Scientist: Which surface of the bacterial target, immunity protein 27 of a polymorphic toxin system, does this nanobody cover?

The target sequence is: MNSNMIDHSEVEIAGRWIEADGKIRPDEACHRIEQLTEKHLTQIVNSPIGGDWEILYRDPSDGRYWEKTYPQGEMQGGGPPCLRAIDIAEARSKYDVAGS

The starting nanobody, numbered sequentially along its chain, is: EVQLQASGGGLVQAGGSLRLSCAASGSTISKYGMAWYRQSPGKERELVAKSAGRFIDYADSVKGRFTISNDAAKNTVDLQMNSLKPEDTAVYYCNAWRPGRPSDLNSDNNVWGQGTQVTVSS

The two are predicted to dock like this:
């Protein structure tokens, strides 16, 4: 499976931090999120409120919108990232994306 | 890489106010989580306030009295300290980190400014 692609049935990729050898490390989903946002998804805009902590992307292969957030942002280090598919109504509301 | 410089400390009477400011250079604060920590003699450094995107959090002992805020135009993170008490006496440190990277207070992911002394007299 190409880790730089998202299956049409996927709606969320949630990273986790795991303990290994006495250290906290990102899991495979964290790495996949970083690869997708760097190499596949098109960055559209940052949230007016969340800035660089909430970023809207579009998947050029199927047109779906995805947001990268940090749901456990209260953790030291900001917690692991999450990439979640959102519909156009949420994208317009949260990210101030023009609807035309 | 980002560098931090804290300022605004001093001596103040109980009930008074101070505003601490942490100036960032070398990068923009919007890329970072920002926090204020404090340390009293003989104690471990403790979180006072943190701003990480939408997440703003305060230590229970300062809720309602302290406010953290970011100023993108000045590239600073500030701590407004009202209703100060003698137990707020400490060296205050500002701290920045990139999100999504596991860390603890001593890890390479954390950038620390020099401390600024706050002394609250009774």

Colleague: It covers a patch made mostly of loops. The target offers aromatic W17, W53 and Y70, acidic D52, E54 and E74, and a glycine-rich stretch from G73 to G79. The structures and binding effects here all come from computation, not measurement.

Scientist: Round one changes the binder's third binding loop, CDR3. What does N109A do?

Colleague: Predicted binding stays about the same. Neither asparagine nor alanine keeps a steady contact with the target, so the amide seems dispensable here. The starting design remains the current lead.

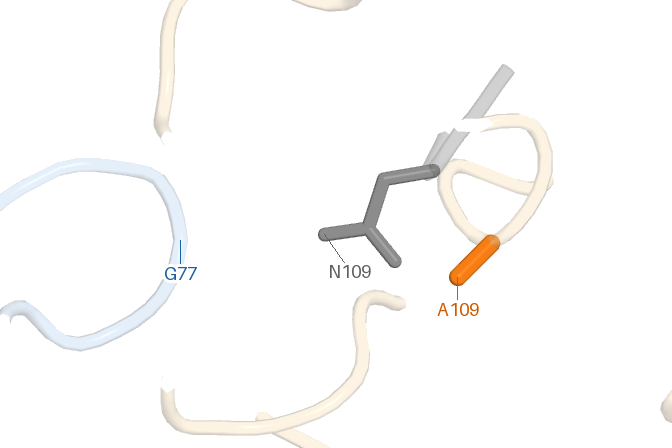
Binder change N109A with target G77, showing the old side chain in gray, the new in orange and the target in blue. In every panel, a dashed line is a polar contact in that particular model; only those that persist from model to model count as bonds in the text.

Scientist: And N110D, next door?

Colleague: It makes no appreciable difference to predicted binding. Both residues only graze target Q76. Binder L105 gains contact with target W17, and binder N106 with target K23 and I24, but these bring no net benefit and the change is dropped.

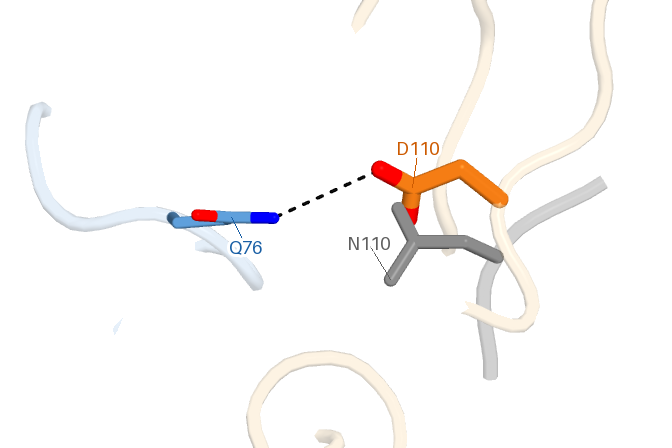
Binder change N110D with target Q76.

Scientist: What about S30R in CDR1?

Colleague: Binding is predicted to hold level, so serine stays. Its hydrogen bond to target D52 gives way to an arginine brushing target P48 and G50 through W53. Binder R98 gains a salt bridge with target D52, which may offset the loss.

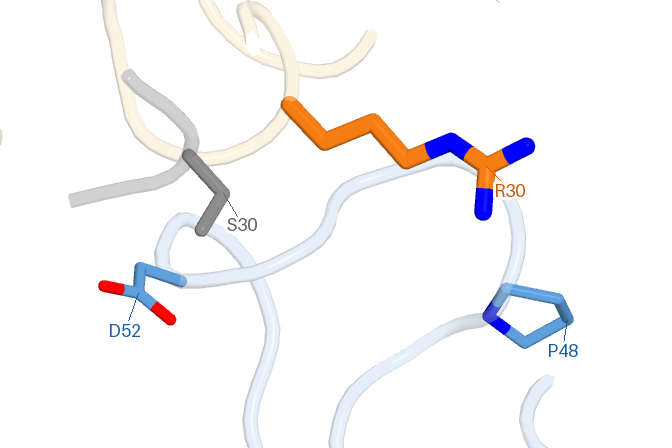
Binder change S30R with target P48 and D52.

Scientist: How does A52H+P99W fare, across CDR2 and CDR3?

Colleague: The pair is predicted to weaken binding. In the current lead, binder A52 rests against target W53, and binder P99 against target W53 and Y70. The variant cannot be placed reliably. Larger rings may crowd this aromatic patch, but neither change can be blamed alone.

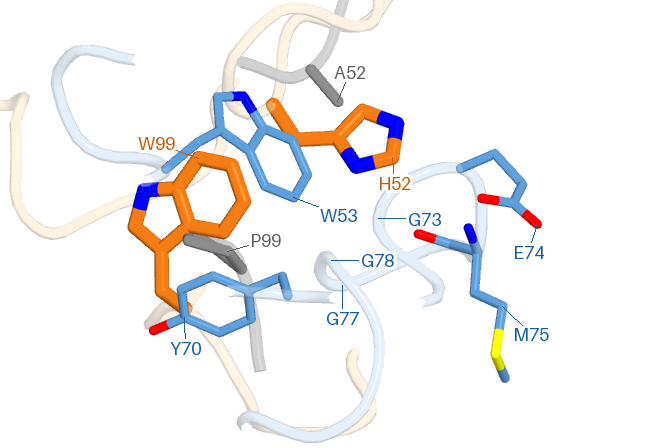
Binder changes A52H+P99W with target residues including W53, Y70 and E74.

Scientist: Back in CDR3, what comes of N110Q?

Colleague: Essentially nothing changes in predicted binding, and it isn't kept. Glutamine carries the amide one carbon farther out, yet still only skims target Q76.

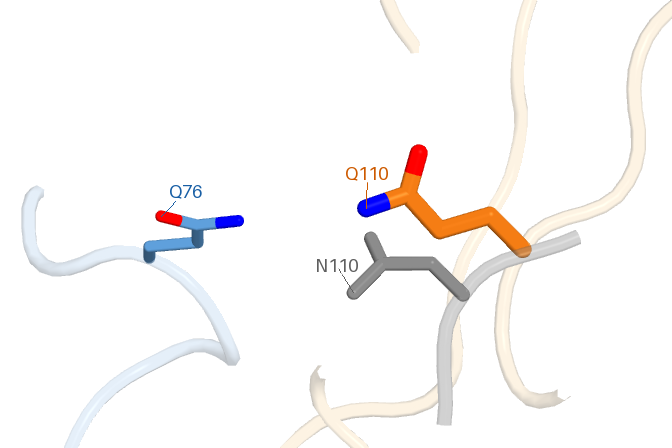
Binder change N110Q with target Q76.

Scientist: What happens with R54V in CDR2?

Colleague: Modelled binding is on a par with the current lead, which stays. Arginine lies against target I49 and forms a salt bridge with target E54, but also sits near the target's positive K94. Valine only brushes target I49, G50 and E54. Losing an attraction and a repulsion together may roughly cancel.

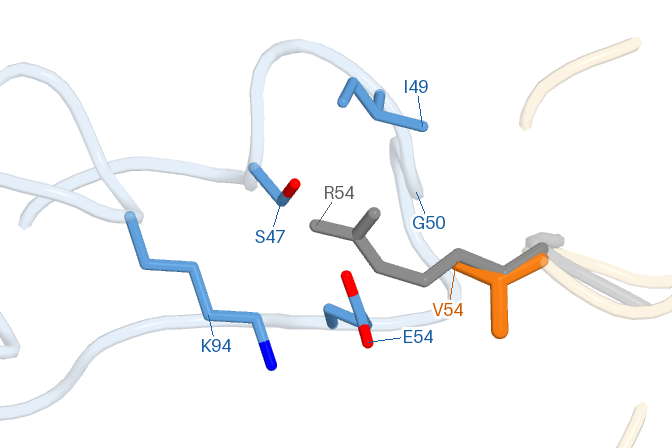
Binder change R54V with target residues including I49, E54 and K94.

Scientist: And G100D in CDR3?

Colleague: That is predicted to strengthen binding, and it becomes the current lead. Glycine's backbone hydrogen bond with target G77 is exchanged for aspartate packing against target Y70. Binder S30 gains a backbone hydrogen bond to target W53, binder A52 reaches target E74, and binder W97 bonds to the backbone of target G73. Meanwhile, binder F55 and W97 lose their packing on target G73 and G77, respectively. Aspartate forms no salt bridge, so the benefit may come from the interface settling differently.

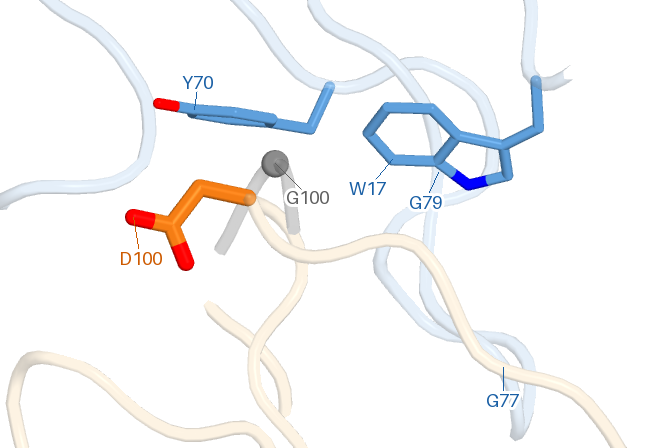
Binder change G100D with target W17, Y70, G77 and G79.

Scientist: With D100 in place, what does A52L do in CDR2?

Colleague: Weaker binding is predicted. Leucine keeps alanine's contacts with target W53 and E74 and adds target G73, while binder D100 reaches target W53. However, binder W97 loses its hydrogen bond to the backbone of target M75, and binder P99 comes off target Y70. The extra bulk seems to gain local contact at its neighbours' expense.

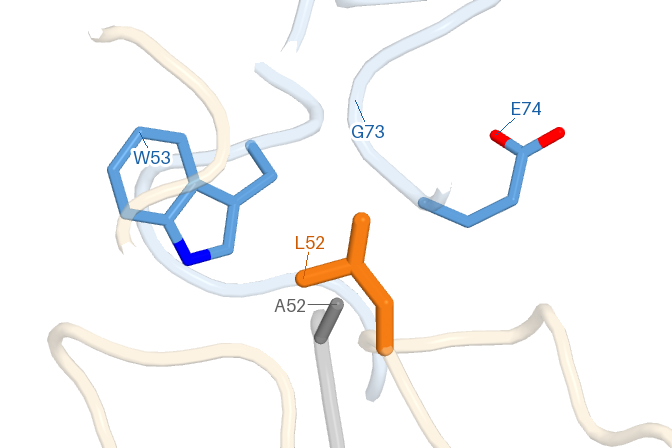
Binder change A52L with target W53, G73 and E74.

Scientist: Round nine is P99S+S103K, both in CDR3. What is the result?

Colleague: Together they are predicted to weaken binding sharply. Binder P99 normally packs against target W53, Y70 and G73 and shares a backbone hydrogen bond with target G79, while binder S103 just skims target G77 and G78. The variant has no dependable bound arrangement. Small, polar serine may cover the aromatic rings poorly, though the lysine could also contribute.

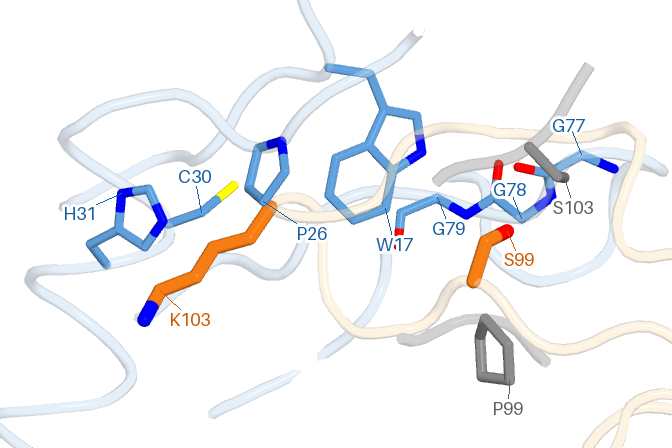
Binder changes P99S+S103K, overlaid on the earlier design's pose, with target residues including W17, G77, G78 and G79.

Scientist: How about N110I in the same loop?

Colleague: It is predicted to weaken binding. Asparagine lightly touches target Q76, and the isoleucine variant's placement is uncertain, so contacts don't explain the loss. Since aspartate and glutamine are tolerated in the starting design, this position may prefer polar side chains to a branched hydrophobic one.

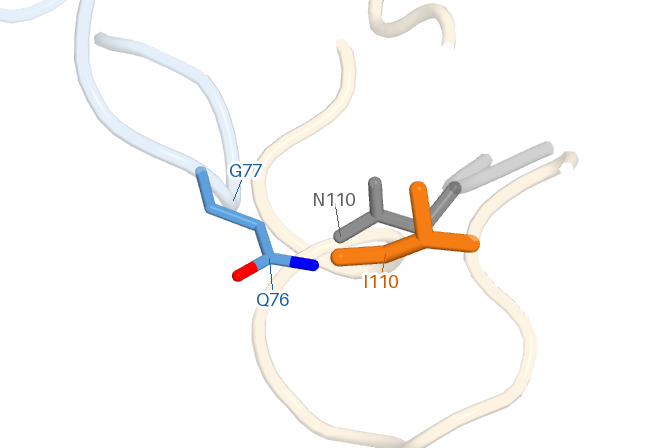
Binder change N110I, overlaid on the earlier design's pose, with target Q76 and G77.

Scientist: And S103A, also in CDR3?

Colleague: Predicted binding hardly moves, so serine stays. Its glancing contacts with target G77 and G78 become equally faint ones with target W17 and I24. Binder N109 gains packing and a hydrogen bond at target G77. The serine hydroxyl appears to contribute little.

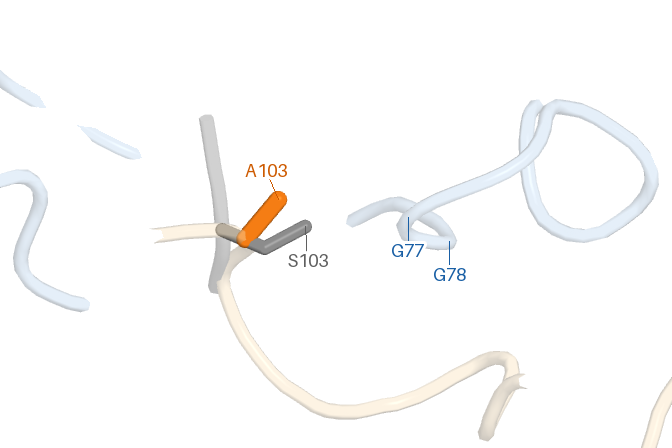
Binder change S103A with target G77 and G78.

Scientist: What does G33L+F55H do, in CDR1 and CDR2?

Colleague: This combination is predicted to weaken binding. Binder G33 lies at the edge of target W53, and binder F55 rests on target E74, but no trustworthy placement emerges for the variant. Leucine might lack room, or histidine might pack less well than phenylalanine. This round cannot separate the two.

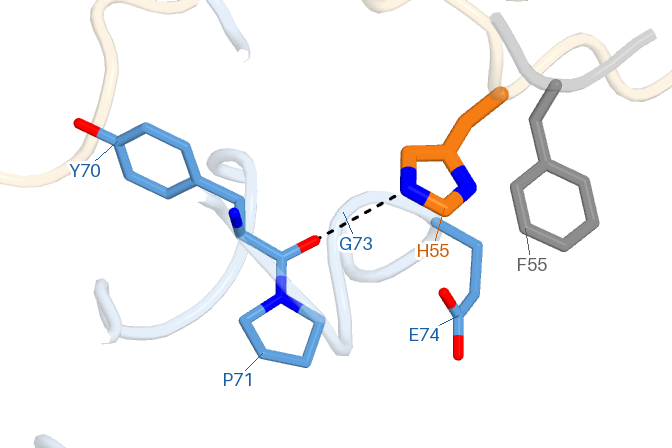
Binder change F55H with target Y70, P71, G73 and E74.

Scientist: What about P99K in CDR3?

Colleague: Lysine is predicted to strengthen binding, and it joins D100 in the current lead. It keeps the packing on target W53 and Y70 and the backbone bond with target G79, though not the contact with target G73. Binder S30 gains packing on target D52 and loses its backbone bond to target W53. Lysine's long hydrocarbon stem and positive tip plausibly suit aromatic rings beside an acidic residue.

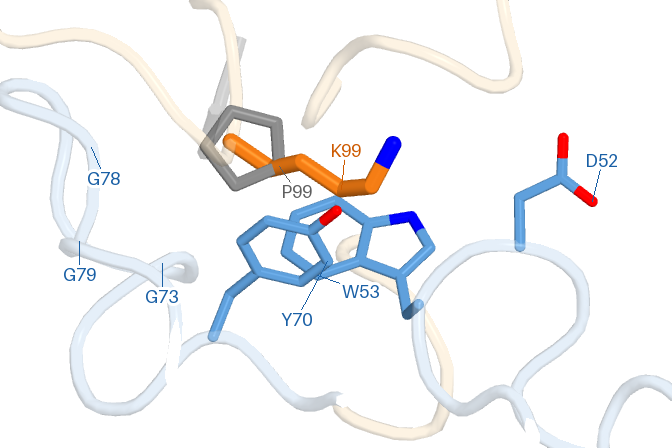
Binder change P99K with target residues including D52, W53, Y70 and G79.

Scientist: How does A52L behave alongside K99?

Colleague: Here it is predicted to weaken binding greatly. Alanine touches target W53 and E74, whereas leucine keeps only the tryptophan. Binder K50 loses its hydrogen bond to the backbone of target E74, and binder Y37 and N95 lose theirs to target Q76. A new bond from binder N106 to the backbone of target I24 doesn't compensate. Leucine may be wedging the binder away from the glycine-rich loop.

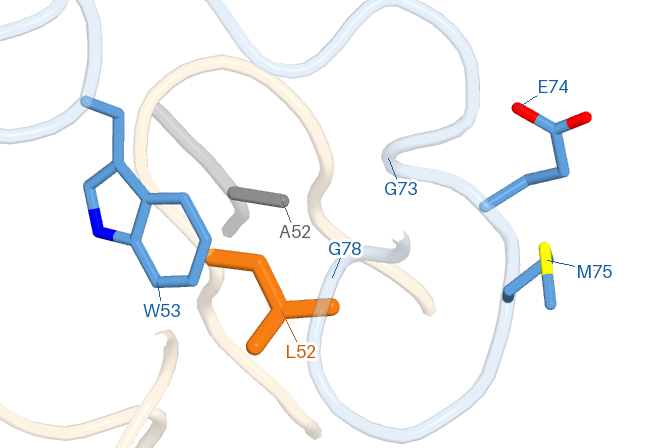
Binder change A52L with target residues including W53, G73, E74 and M75.

Scientist: And D100G, restoring the CDR3 glycine?

Colleague: The reversal is predicted to weaken binding, so aspartate stays. Packing on target Y70 gives way to the old backbone bond with target G77. Binder F55 and W97 recover their earlier packing, and binder K99 bonds to the backbone of target D52. But binder S30 and Y37 lose hydrogen bonds to target D52 and Q76, respectively, and binder A52 leaves target E74. Again, position 100 seems to influence how the wider interface sits.

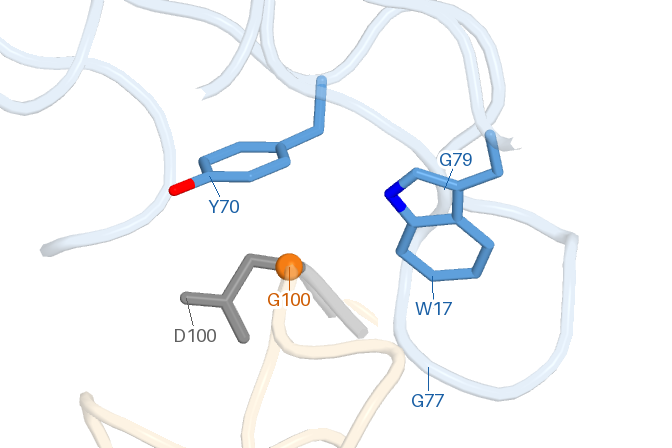
Binder change D100G with target W17, Y70, G77 and G79.

Scientist: What follows from K99R+R101K in CDR3?

Colleague: The swap is predicted to strengthen binding and becomes the current lead. Binder R99 keeps lysine's aromatic packing and backbone bond, adding hydrogen bonds to target Y70 and the backbone of target D52. Binder S30 regains its backbone bond to target W53. Either residue at binder position 101 only grazes target W17, G77 and G78. Arginine's flat group of hydrogen-bond donors at 99 offers a plausible explanation, but neither change is tested alone.

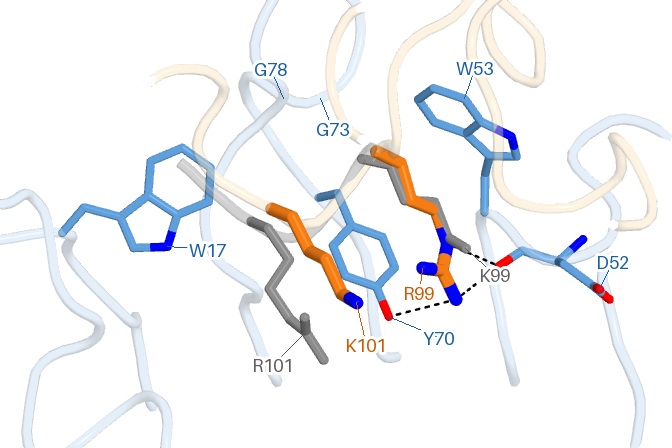
Binder changes K99R+R101K with target residues including W17, D52, W53 and Y70.

Scientist: With R99 and K101 present, what does A52L do?

Colleague: A large loss of binding is predicted, so alanine stays. It fits against target W53 and E74, while the leucine variant cannot be positioned with confidence. Crowding is again a reasonable inference.

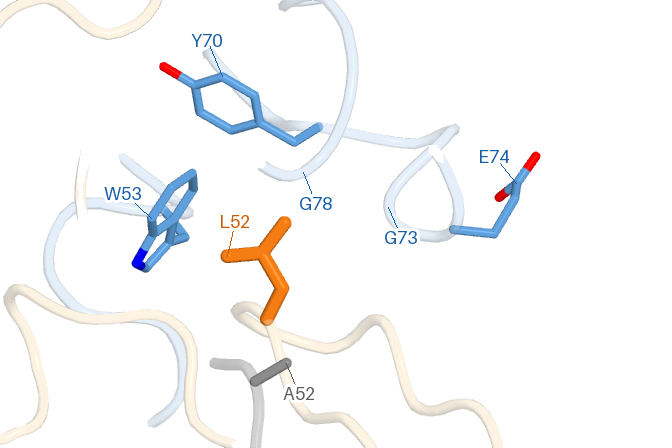
Binder change A52L with target residues including W53, Y70 and E74.

Scientist: Which design comes out best overall?

Colleague: The one carrying P99R+G100D+R101K relative to the start. Together these are predicted to strengthen binding greatly, with moderate confidence in the modelled interface.

Its sequence is: EVQLQASGGGLVQAGGSLRLSCAASGSTISKYGMAWYRQSPGKERELVAKSAGRFIDYADSVKGRFTISNDAAKNTVDLQMNSLKPEDTAVYYCNAWRRDKPSDLNSDNNVWGQGTQVTVSS

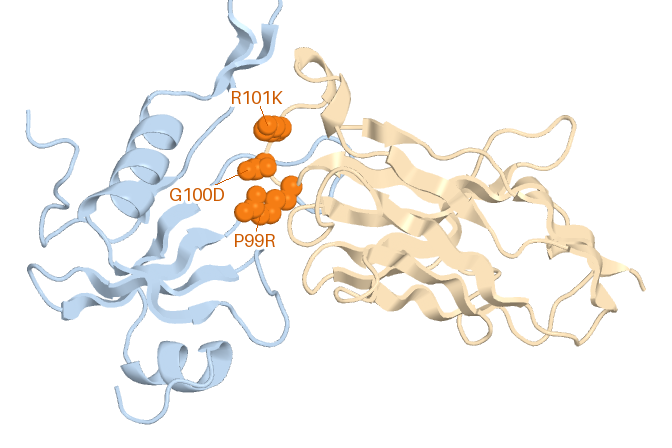
The whole final complex, with the target pale blue, the binder pale orange and side chains that differ from the start as orange spheres.

Scientist: So what does this target want from a binder?

Colleague: The predictions favor a CDR3 that covers target W53 and Y70, with a long, positive side chain at binder position 99, best as arginine paired with K101, and aspartate over glycine at 100. Along the target's glycine-rich loop, binder W97 and F55 supply aromatic packing, while binder K50, N95, W97, N109 and N110 supply hydrogen bonds. Binder S30 bonds to target D52, and binder P102, D104 and L105 cover target I24.

Binder positions 30, 54, 103 and 109 tolerate the single changes tried, without gain. The predictions argue against isoleucine at 110 and against the pairs A52H+P99W, P99S+S103K and G33L+F55H. Most consistently, they favor keeping binder position 52 small, where alanine fits against target W53 and E74 and leucine is predicted to weaken binding in every setting tried.